The starting design is a helical minibinder of 72 residues that lies against a mostly helical patch of its target, a bacterial PIN domain-containing protein.

Target sequence: MSNKARYVFDTNVIVSALLFEQGNPGQAFYKALDETEILLSEEVVREINDVLSRERFDRYVAWKEREQFLQLLIRETTLVKITEEIQECRDPKDDKFLELAVSGGASHLITGNPDLLALDPFRGIRILTPKQFLDSLTEHK

Starting binder sequence: MRERIRGLAAVYVAVSLQFLEKGDAEKAERGRELFERAVELYEEAGLSEAARYTEEYVEKAAALVERLRRRQ

This is the structural model for those sequences.
């Protein structure tokens, strides 16, 4: 098994990584692909697919690039079967990230969502922004 | 939406084939699992012929996994 720490990224951070590679979400996501084990669930994959399929992105990102990004996600991450139901977030649609993190044994959840950030720490899971994650890496030099 | 689900199933199939190509039992098992996910997605989309065809690949992948594990 991998010795890498297990991380969850919310949908918006992952989609932002595709659209804006140079921003904090993109830098955080691509750095984590190299250094961590990124977890996804079927529900999160479907949400990413739905967001990436919206016609508004056709003008900015070709369909082929979006498909290649999905292939990268499925190839490079670990799909986790959800084993625990959680009801903690103000918006119930956000609970899936906590369920994924707990079910997959994640140490961190990376998100820009203030409602999720307010739950830090959740059962020992640290909840950080992309910038906070990136800053934590430079502190250990 | 049916077309979004069909597209996602195709992504799983493509990645499955990449994993089977590696010749390693763990990656082949990963490929088999993704073929199963693709079957489920095709069934959800009402694409019964695609689902049945993909199930044959699940079976072929399972046989490959067993063959690779016996070499160890």
């Amino acid at each position: 098994m991998s010795n890498k720490a297990r991380y969850v990224f919310d949908t918006n951070v992952i989609v932002s990584a595709l659209l804006f590679e140079q921003g904090n979400p993109g830098q955080a996501f691509y750095k984590a692909l190299d250094e961590t084990e990124i977890l996804l669930s079927e529900e999160v994959v479907r949400e990413i697919n739905d967001v990436l399929s919206r016609e508004r992105f056709d003008r900015y990102v070709a369909w082929k690039e979006r498909e290649q990004f999905l292939q990268l996600l499925i190839r490079e991450t670990t799909l986790v079967k959800i084993t625990e139901e959680i009801q903690e977030c103000r918006d119930p649609k956000d609970d899936k990230f906590l369920e994924l993190a707990v079910s997959g044994g994640a140490s961190h959840l990376i998100t820009g969502n203030p409602d999720l950030l307010a739950l830090d720490p959740f059962r020992g899971i640290r909840i950080l922004t992309p910038k906070q994650f990136l800053d934590s890496l430079t502190e250990h030099k | 939406m049916r077309e979004r689900i069909r597209g996602l199933a195709a992504v799983y199939v493509a990645v499955s084939l990449q994993f089977l190509e590696k010749g390693d039992a763990e990656k082949a098992e990963r490929g088999r699992e993704l073929f199963e996910r693709a079957v489920e997605l095709y069934e959800e989309a009402g694409l019964s012929e695609a689902a049945r065809y993909t199930e044959e690949y699940v079976e072929k992948a399972a046989a490959l996994v067993e063959r690779l594990r016996r070499r160890q």

The binder's first helix supplies most of the contacts, running from Arg4, beside target Asn49 and Ser53, to Phe19, against target Arg75. Along the way, binder Tyr12 hydrogen-bonds to target Glu42, and binder Gln18 to target Gln71 and Arg75. From the second helix, Leu34 touches target Ile74 and Glu44 pairs with target Arg46.

All structures and binding effects here are computed predictions, not measurements. Each step mutates the reference, meaning the best design so far.

## Step 1: K22S

Binder Lys22, on helix 1, has no lasting contact with the target. What does shortening it to serine do?

Result: Predicted affinity is essentially unchanged, and the starting design remains the reference. Ser22 does not engage the target either, which probably explains the indifference.

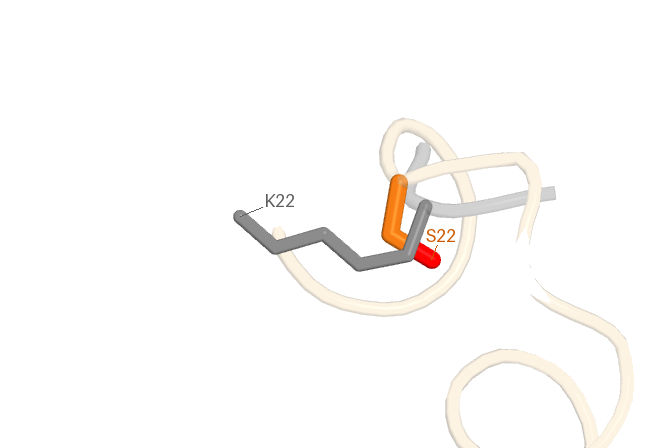
K22S, with the old side chain in gray and the new in orange; target residues, blue in other close-ups, are too distant to appear. Here and below, any dashes link polar atoms that lie close in one sampled model; some don't hold up in repeat predictions, and the text doesn't count them.

## Step 2: G7R

Binder Gly7, on helix 1, makes no steady target contact. How does the design respond to a long, charged arginine here?

Result: The modelled interface improves, and G7R joins the reference. Arg7 rests against target Trp63. Arginine often lies well along aromatic rings, so the gain plausibly comes from covering a surface that glycine cannot reach.

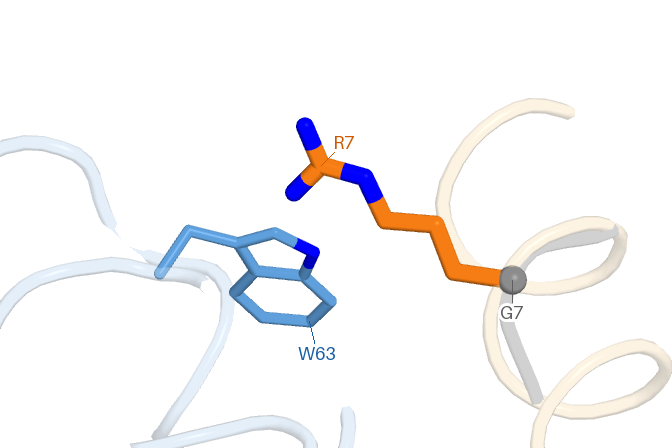
G7R beside target Trp63.

## Step 3: L8Q

Binder Leu8, on helix 1, sits against target Val45 and Asn49. What happens with glutamine, similar in size but polar?

Result: Predicted affinity falls sharply, so Leu8 stays. The variant cannot be placed reliably on the target. A likely cause is that an amide gives up favorable contact with water to sit beside the nonpolar Val45.

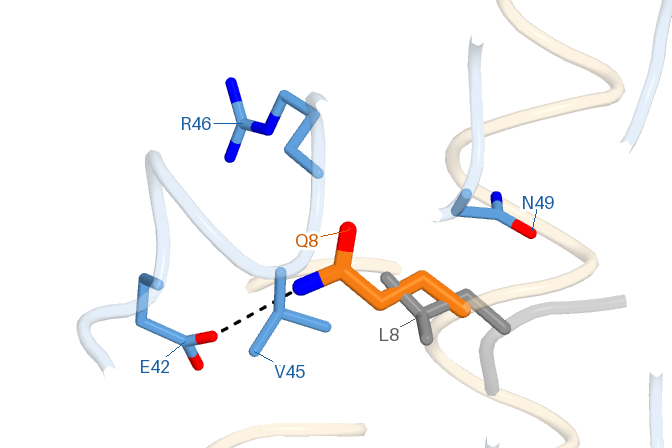
L8Q with target Glu42, Val45, Arg46 and Asn49.

## Step 4: V11M

Binder Val11, midway along helix 1, touches target Leu70 and Gln71. How does the longer methionine compare?

Result: The modelled interface deteriorates, and valine is kept. Met11 retains both contacts and adds target Trp63 and Glu67, but binder Gln18 loses its hydrogen bond to target Gln71. The extra bulk may disturb the neighboring fit by more than the added contacts repay.

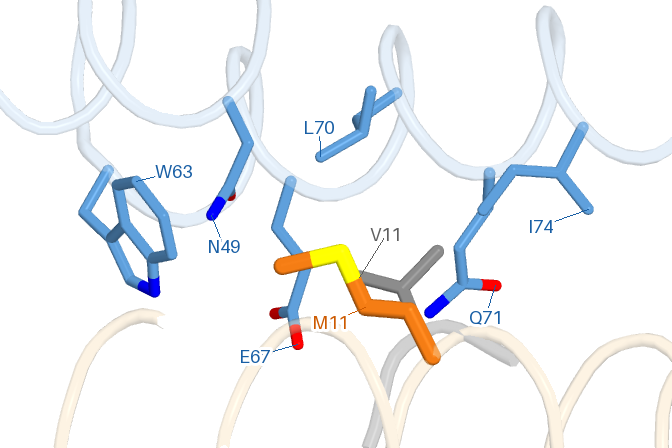
V11M among target Trp63, Glu67, Leu70 and Gln71.

## Step 5: F19Y

On helix 1, binder Phe19 leans on target Arg75. What follows when tyrosine adds a hydroxyl to the ring?

Result: Predicted affinity falls, leaving the reference as it is. Tyr19 still leans on Arg75 and also hydrogen-bonds to its backbone. These contacts do not explain the loss, though partly burying a hydroxyl may cost more than the bond returns.

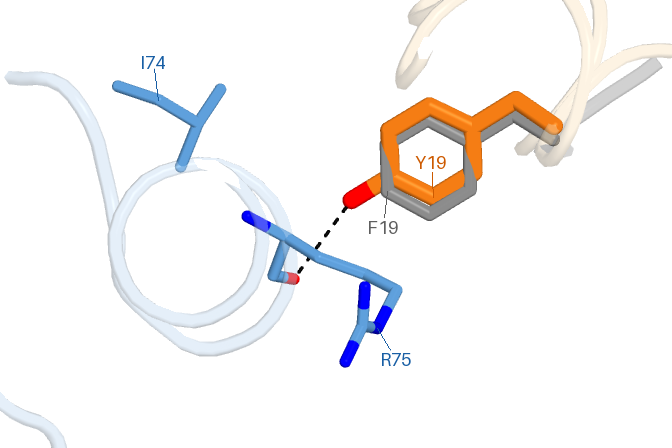
F19Y near target Ile74 and Arg75.

## Step 6: V15A

Binder Val15, on helix 1, nestles among target Gln71, Ile74 and Arg75. What is the effect of trimming it to alanine?

Result: The modelled interface deteriorates markedly, and the mutation is dropped. Ala15 reaches only Ile74. Binder Gln18 gains packing against target Arg75, but binder Tyr12 loses its hydrogen bond to target Glu42. Valine's branches seem to fill a space that helps seat the whole helix.

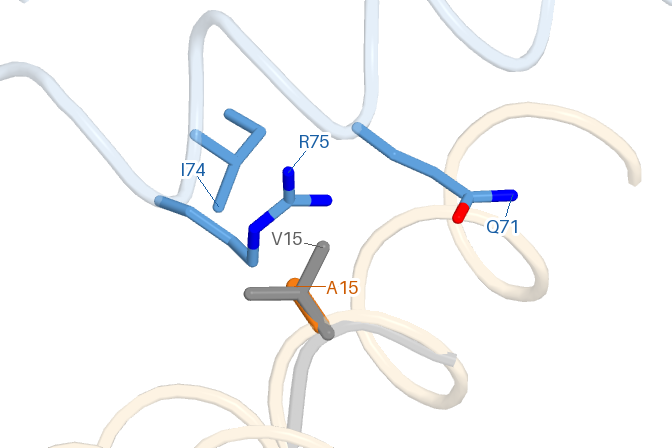
V15A facing target Gln71, Ile74 and Arg75.

## Step 7: Y12H

Binder Tyr12, on helix 1, hydrogen-bonds to target Glu42 and lies against target Val45 and Ile74. How does histidine's smaller ring fare?

Result: There is a large fall in predicted affinity, and Tyr12 remains. No dependable binding arrangement emerges. Histidine is probably too short to reproduce the bond to Glu42 and too polar for the neighboring hydrophobic surface.

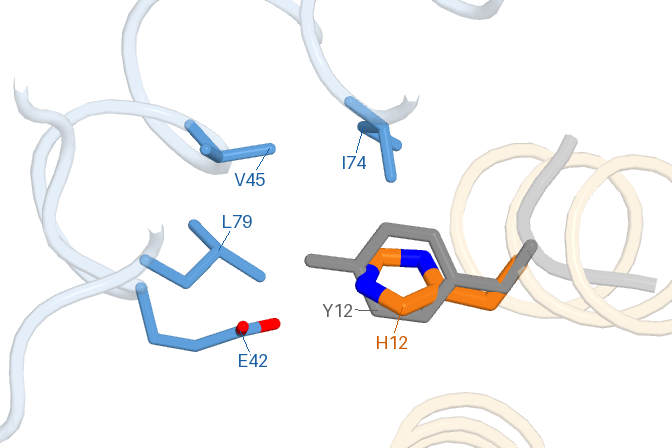
Y12H with target Glu42, Val45, Ile74 and Leu79.

## Step 8: V15E

Binder Val15 presents a nonpolar surface to target Gln71, Ile74 and Arg75. What if it becomes glutamate, opposite in charge to that arginine?

Result: Predicted affinity falls steeply, so the reference keeps valine. The binder's position becomes uncertain. Burying a carboxylate against Ile74 presumably outweighs any attraction to Arg75.

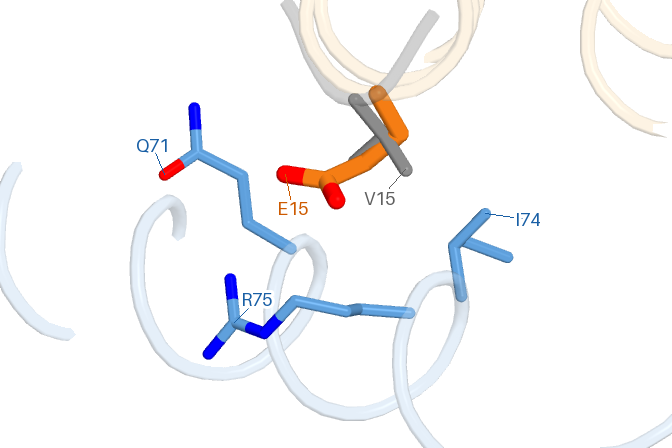
V15E beside target Gln71, Ile74 and Arg75.

## Step 9: E44G

Binder Glu44, on helix 2, forms a salt bridge with target Arg46. What happens when glycine removes the side chain?

Result: The modelled interface deteriorates, and Glu44 is retained. Gly44 has no stable target contact, although binder Leu8 now touches Arg46. The missing charge pair is the likely cause, and glycine may also loosen the helix.

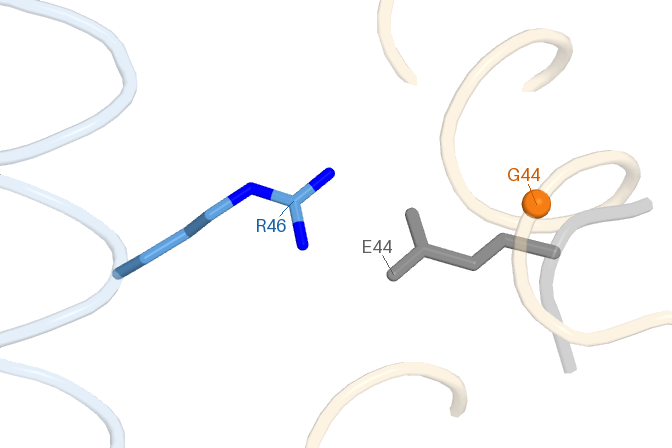
E44G opposite target Arg46.

## Step 10: E44W

Aromatic rings can also associate with arginine. What comes of replacing binder Glu44, the salt-bridge partner of target Arg46, with tryptophan?

Result: Predicted affinity falls a long way, and the reference stands. The variant has no trustworthy docked position. Tryptophan removes the negative charge, and its bulk may add crowding to that loss.

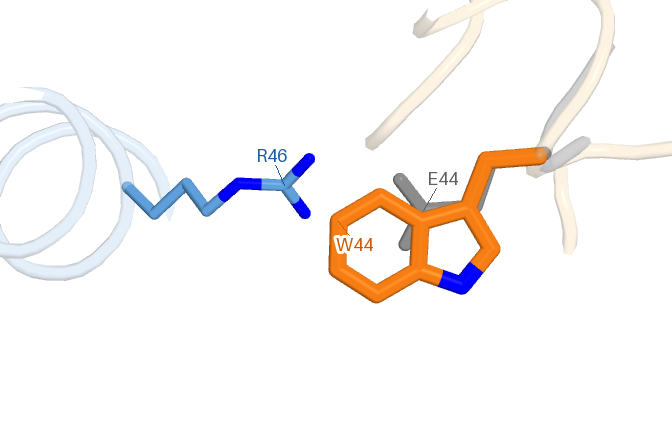
E44W near target Arg46, with the variant overlaid on the reference's pose.

## Step 11: Y12I

Binder Tyr12 combines a hydrogen bond to target Glu42 with packing against target Val45 and Ile74. How does the purely nonpolar isoleucine do?

Result: The modelled interface deteriorates, so tyrosine stays. Ile12 keeps only the Ile74 contact. Binder Val11 picks up target Glu67, while binder Glu40 comes near the similarly charged target Glu42. Isoleucine appears to preserve some hydrophobic fit but lacks tyrosine's reach and hydroxyl.

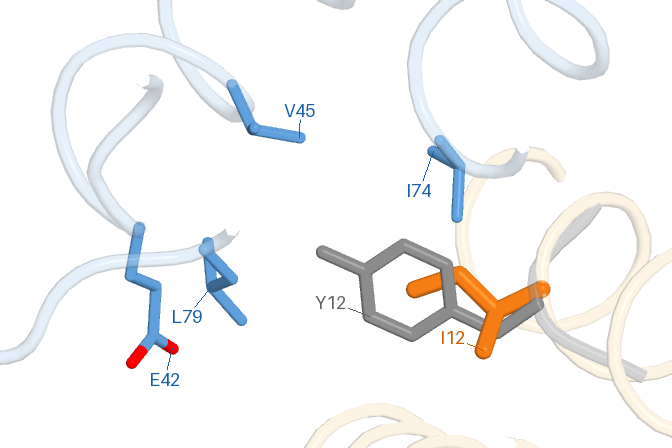
Y12I among target Glu42, Val45, Ile74 and Leu79.

## Step 12: R4P

Near the start of helix 1, binder Arg4 makes a backbone hydrogen bond to target Asn49 and touches target Asp50 and Ser53. What does proline do here?

Result: Predicted affinity rises, and the reference now carries G7R+R4P. Pro4 keeps the hydrogen bond and the Ser53 contact but no longer meets Asp50, so contacts alone do not account for the gain. Proline is often tolerated in a helix's first turn, where its rigidity may steady the backbone.

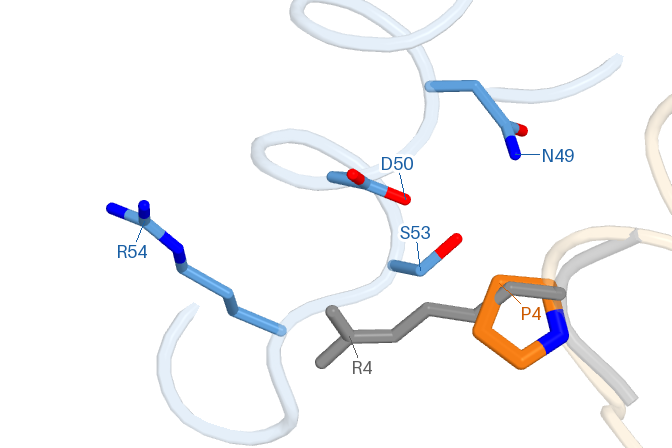
R4P with target Asn49, Asp50, Ser53 and Arg54.

## Step 13: A10N

Binder Ala10 lies on helix 1 without a persistent target contact. What changes if it becomes asparagine?

Result: The modelled interface is about as good as before, and the mutation is not adopted. Asn10 also stays clear of the target. Binder Arg37 loses its contact with target Leu79, apparently at little cost.

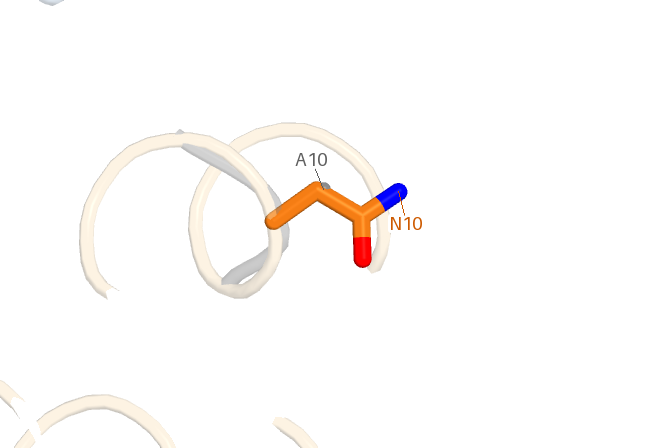
A10N, with no target residue near enough to be shown.

## Step 14: R30K

From helix 2, binder Arg30 hydrogen-bonds to the backbone of target Arg75. How does lysine, with the same charge, compare?

Result: Predicted affinity holds roughly level, and the reference keeps Arg30. Lys30 makes no lasting target contact, which suggests that this hydrogen bond contributes little.

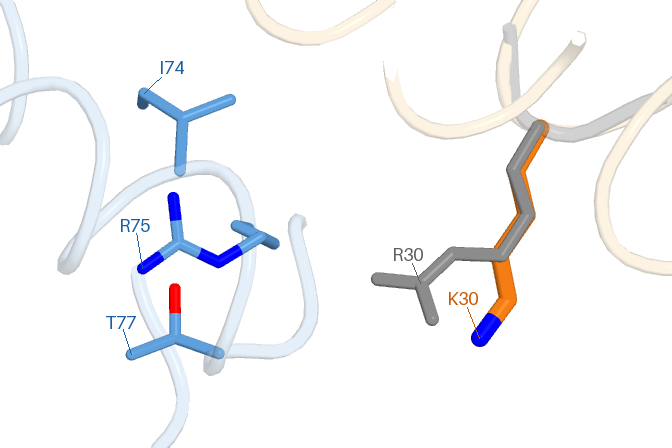
R30K near target Ile74, Arg75 and Thr77.

## Step 15: V15F

Binder Val15 occupies the space between target Gln71, Ile74 and Arg75. What is the effect of phenylalanine, also hydrophobic but larger?

Result: The modelled interface deteriorates severely, and Val15 stays. No convincing bound arrangement is found, probably because the ring does not fit. Together with alanine and glutamate, this points to a site that selects for both size and nonpolar character.

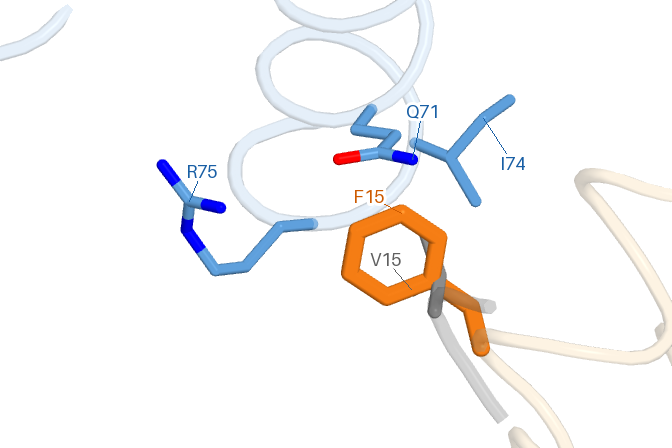
V15F against target Gln71, Ile74 and Arg75.

## Step 16: L8A+A14S

On helix 1, binder Leu8 contacts target Val45 and Asn49, while binder Ala14 only grazes target Gln71. What happens when they become alanine and serine, respectively?

Result: Predicted affinity falls heavily, and neither mutation is kept. The variant has no well-defined placement. Lost leucine packing is the likelier cause, given L8Q, but this pair does not separate the two effects.

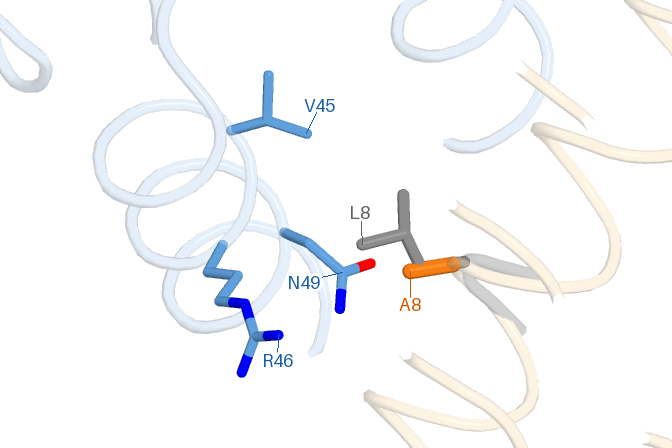
L8A with target Val45, Arg46 and Asn49.

## Step 17: I5K

Binder Ile5, on helix 1, just brushes target Asn49. What does a positively charged lysine bring?

Result: Little changes in predicted affinity, so Ile5 remains. Lys5 sits near target Arg46, another positive charge, while binder Tyr12 gains packing against target Glu42. These effects may offset each other, or both may be small.

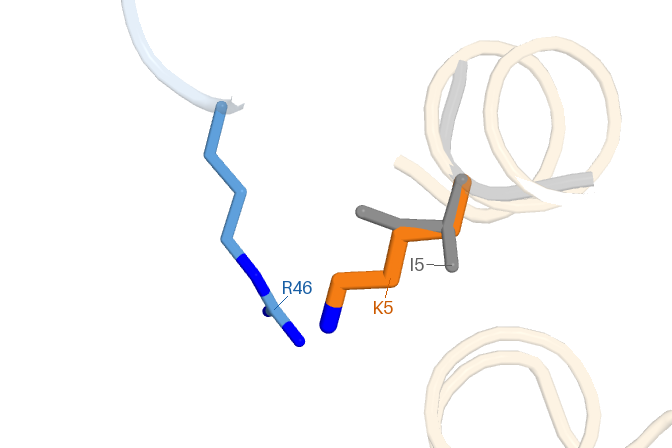
I5K beside target Arg46.

## Step 18: A14K+Y53K

Binder Ala14, on helix 1, has only a glancing contact with target Gln71, and binder Tyr53, on helix 3, has no steady target contact. What if both become lysine?

Result: The modelled interface improves, and both mutations enter the reference. Lys14 lies along target Glu67 and Gln71 and forms a salt bridge with Glu67, while Lys53 stays off the target. The new charge pair is a plausible explanation, but neither mutation is tested alone, so the gain belongs to the two together.

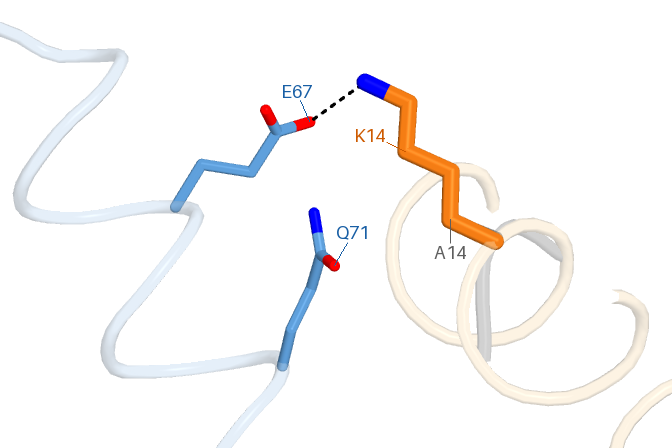
A14K with target Glu67 and Gln71.

## Step 19: E44H

Binder Glu44 still pairs with target Arg46. How does histidine, polar but mostly uncharged, fare in its place?

Result: Predicted affinity falls, and glutamate is kept. His44 makes only faint contact with Arg46. All three replacements here remove the negative charge and do worse, which supports a role for the salt bridge.

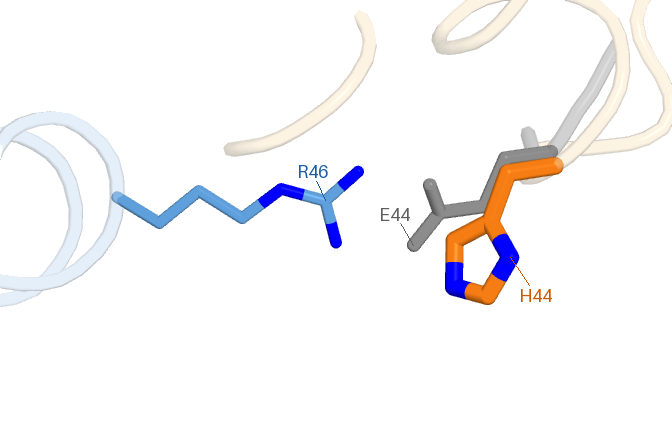
E44H facing target Arg46.

## The resulting design

The best design overall is R4P+G7R+A14K+Y53K. Its predicted affinity is far above that of the start, and its interface is modelled with confidence.

Final binder sequence: MREPIRRLAAVYVKVSLQFLEKGDAEKAERGRELFERAVELYEEAGLSEAARKTEEYVEKAAALVERLRRRQ

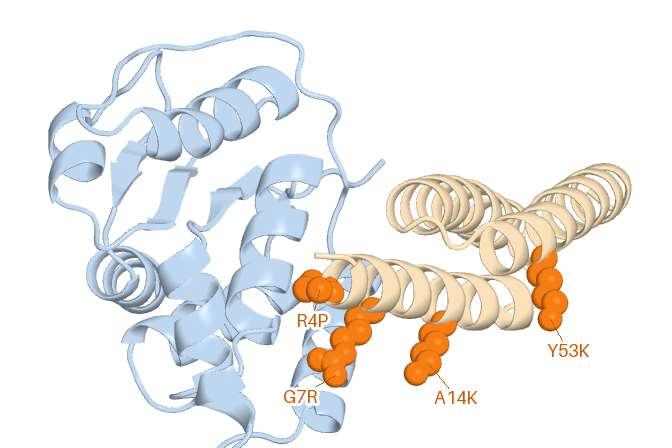
The whole final complex, with the target in pale blue, the binder in pale orange and side chains that differ from the start as orange spheres.

## What this target wants

The predictions favor a helix with a closely fitted nonpolar face: binder Leu8 against target Val45, Val11 against target Leu70, and Val15 among target Gln71, Ile74 and Arg75. Binder position 12 does best with tyrosine, which both touches target Ile74 and hydrogen-bonds to target Glu42. At position 19, phenylalanine is preferred to tyrosine against target Arg75.

Around this core, the models favor proline at binder position 4, arginine at 7 against target Trp63, and glutamate at 44 opposite target Arg46. Lysine at 14, opposite target Glu67, is favored in combination with Y53K. Binder Gln18, Leu34 and Arg37 also make contacts, the last a salt bridge with target Glu42, but their importance is untested. The substitutions tried at binder positions 5, 10, 22 and 30 matter little.

The predictions argue against making binder position 8 polar, lengthening 11, replacing the tyrosine at 12, removing the negative charge at 44, or making 15 smaller, larger or acidic.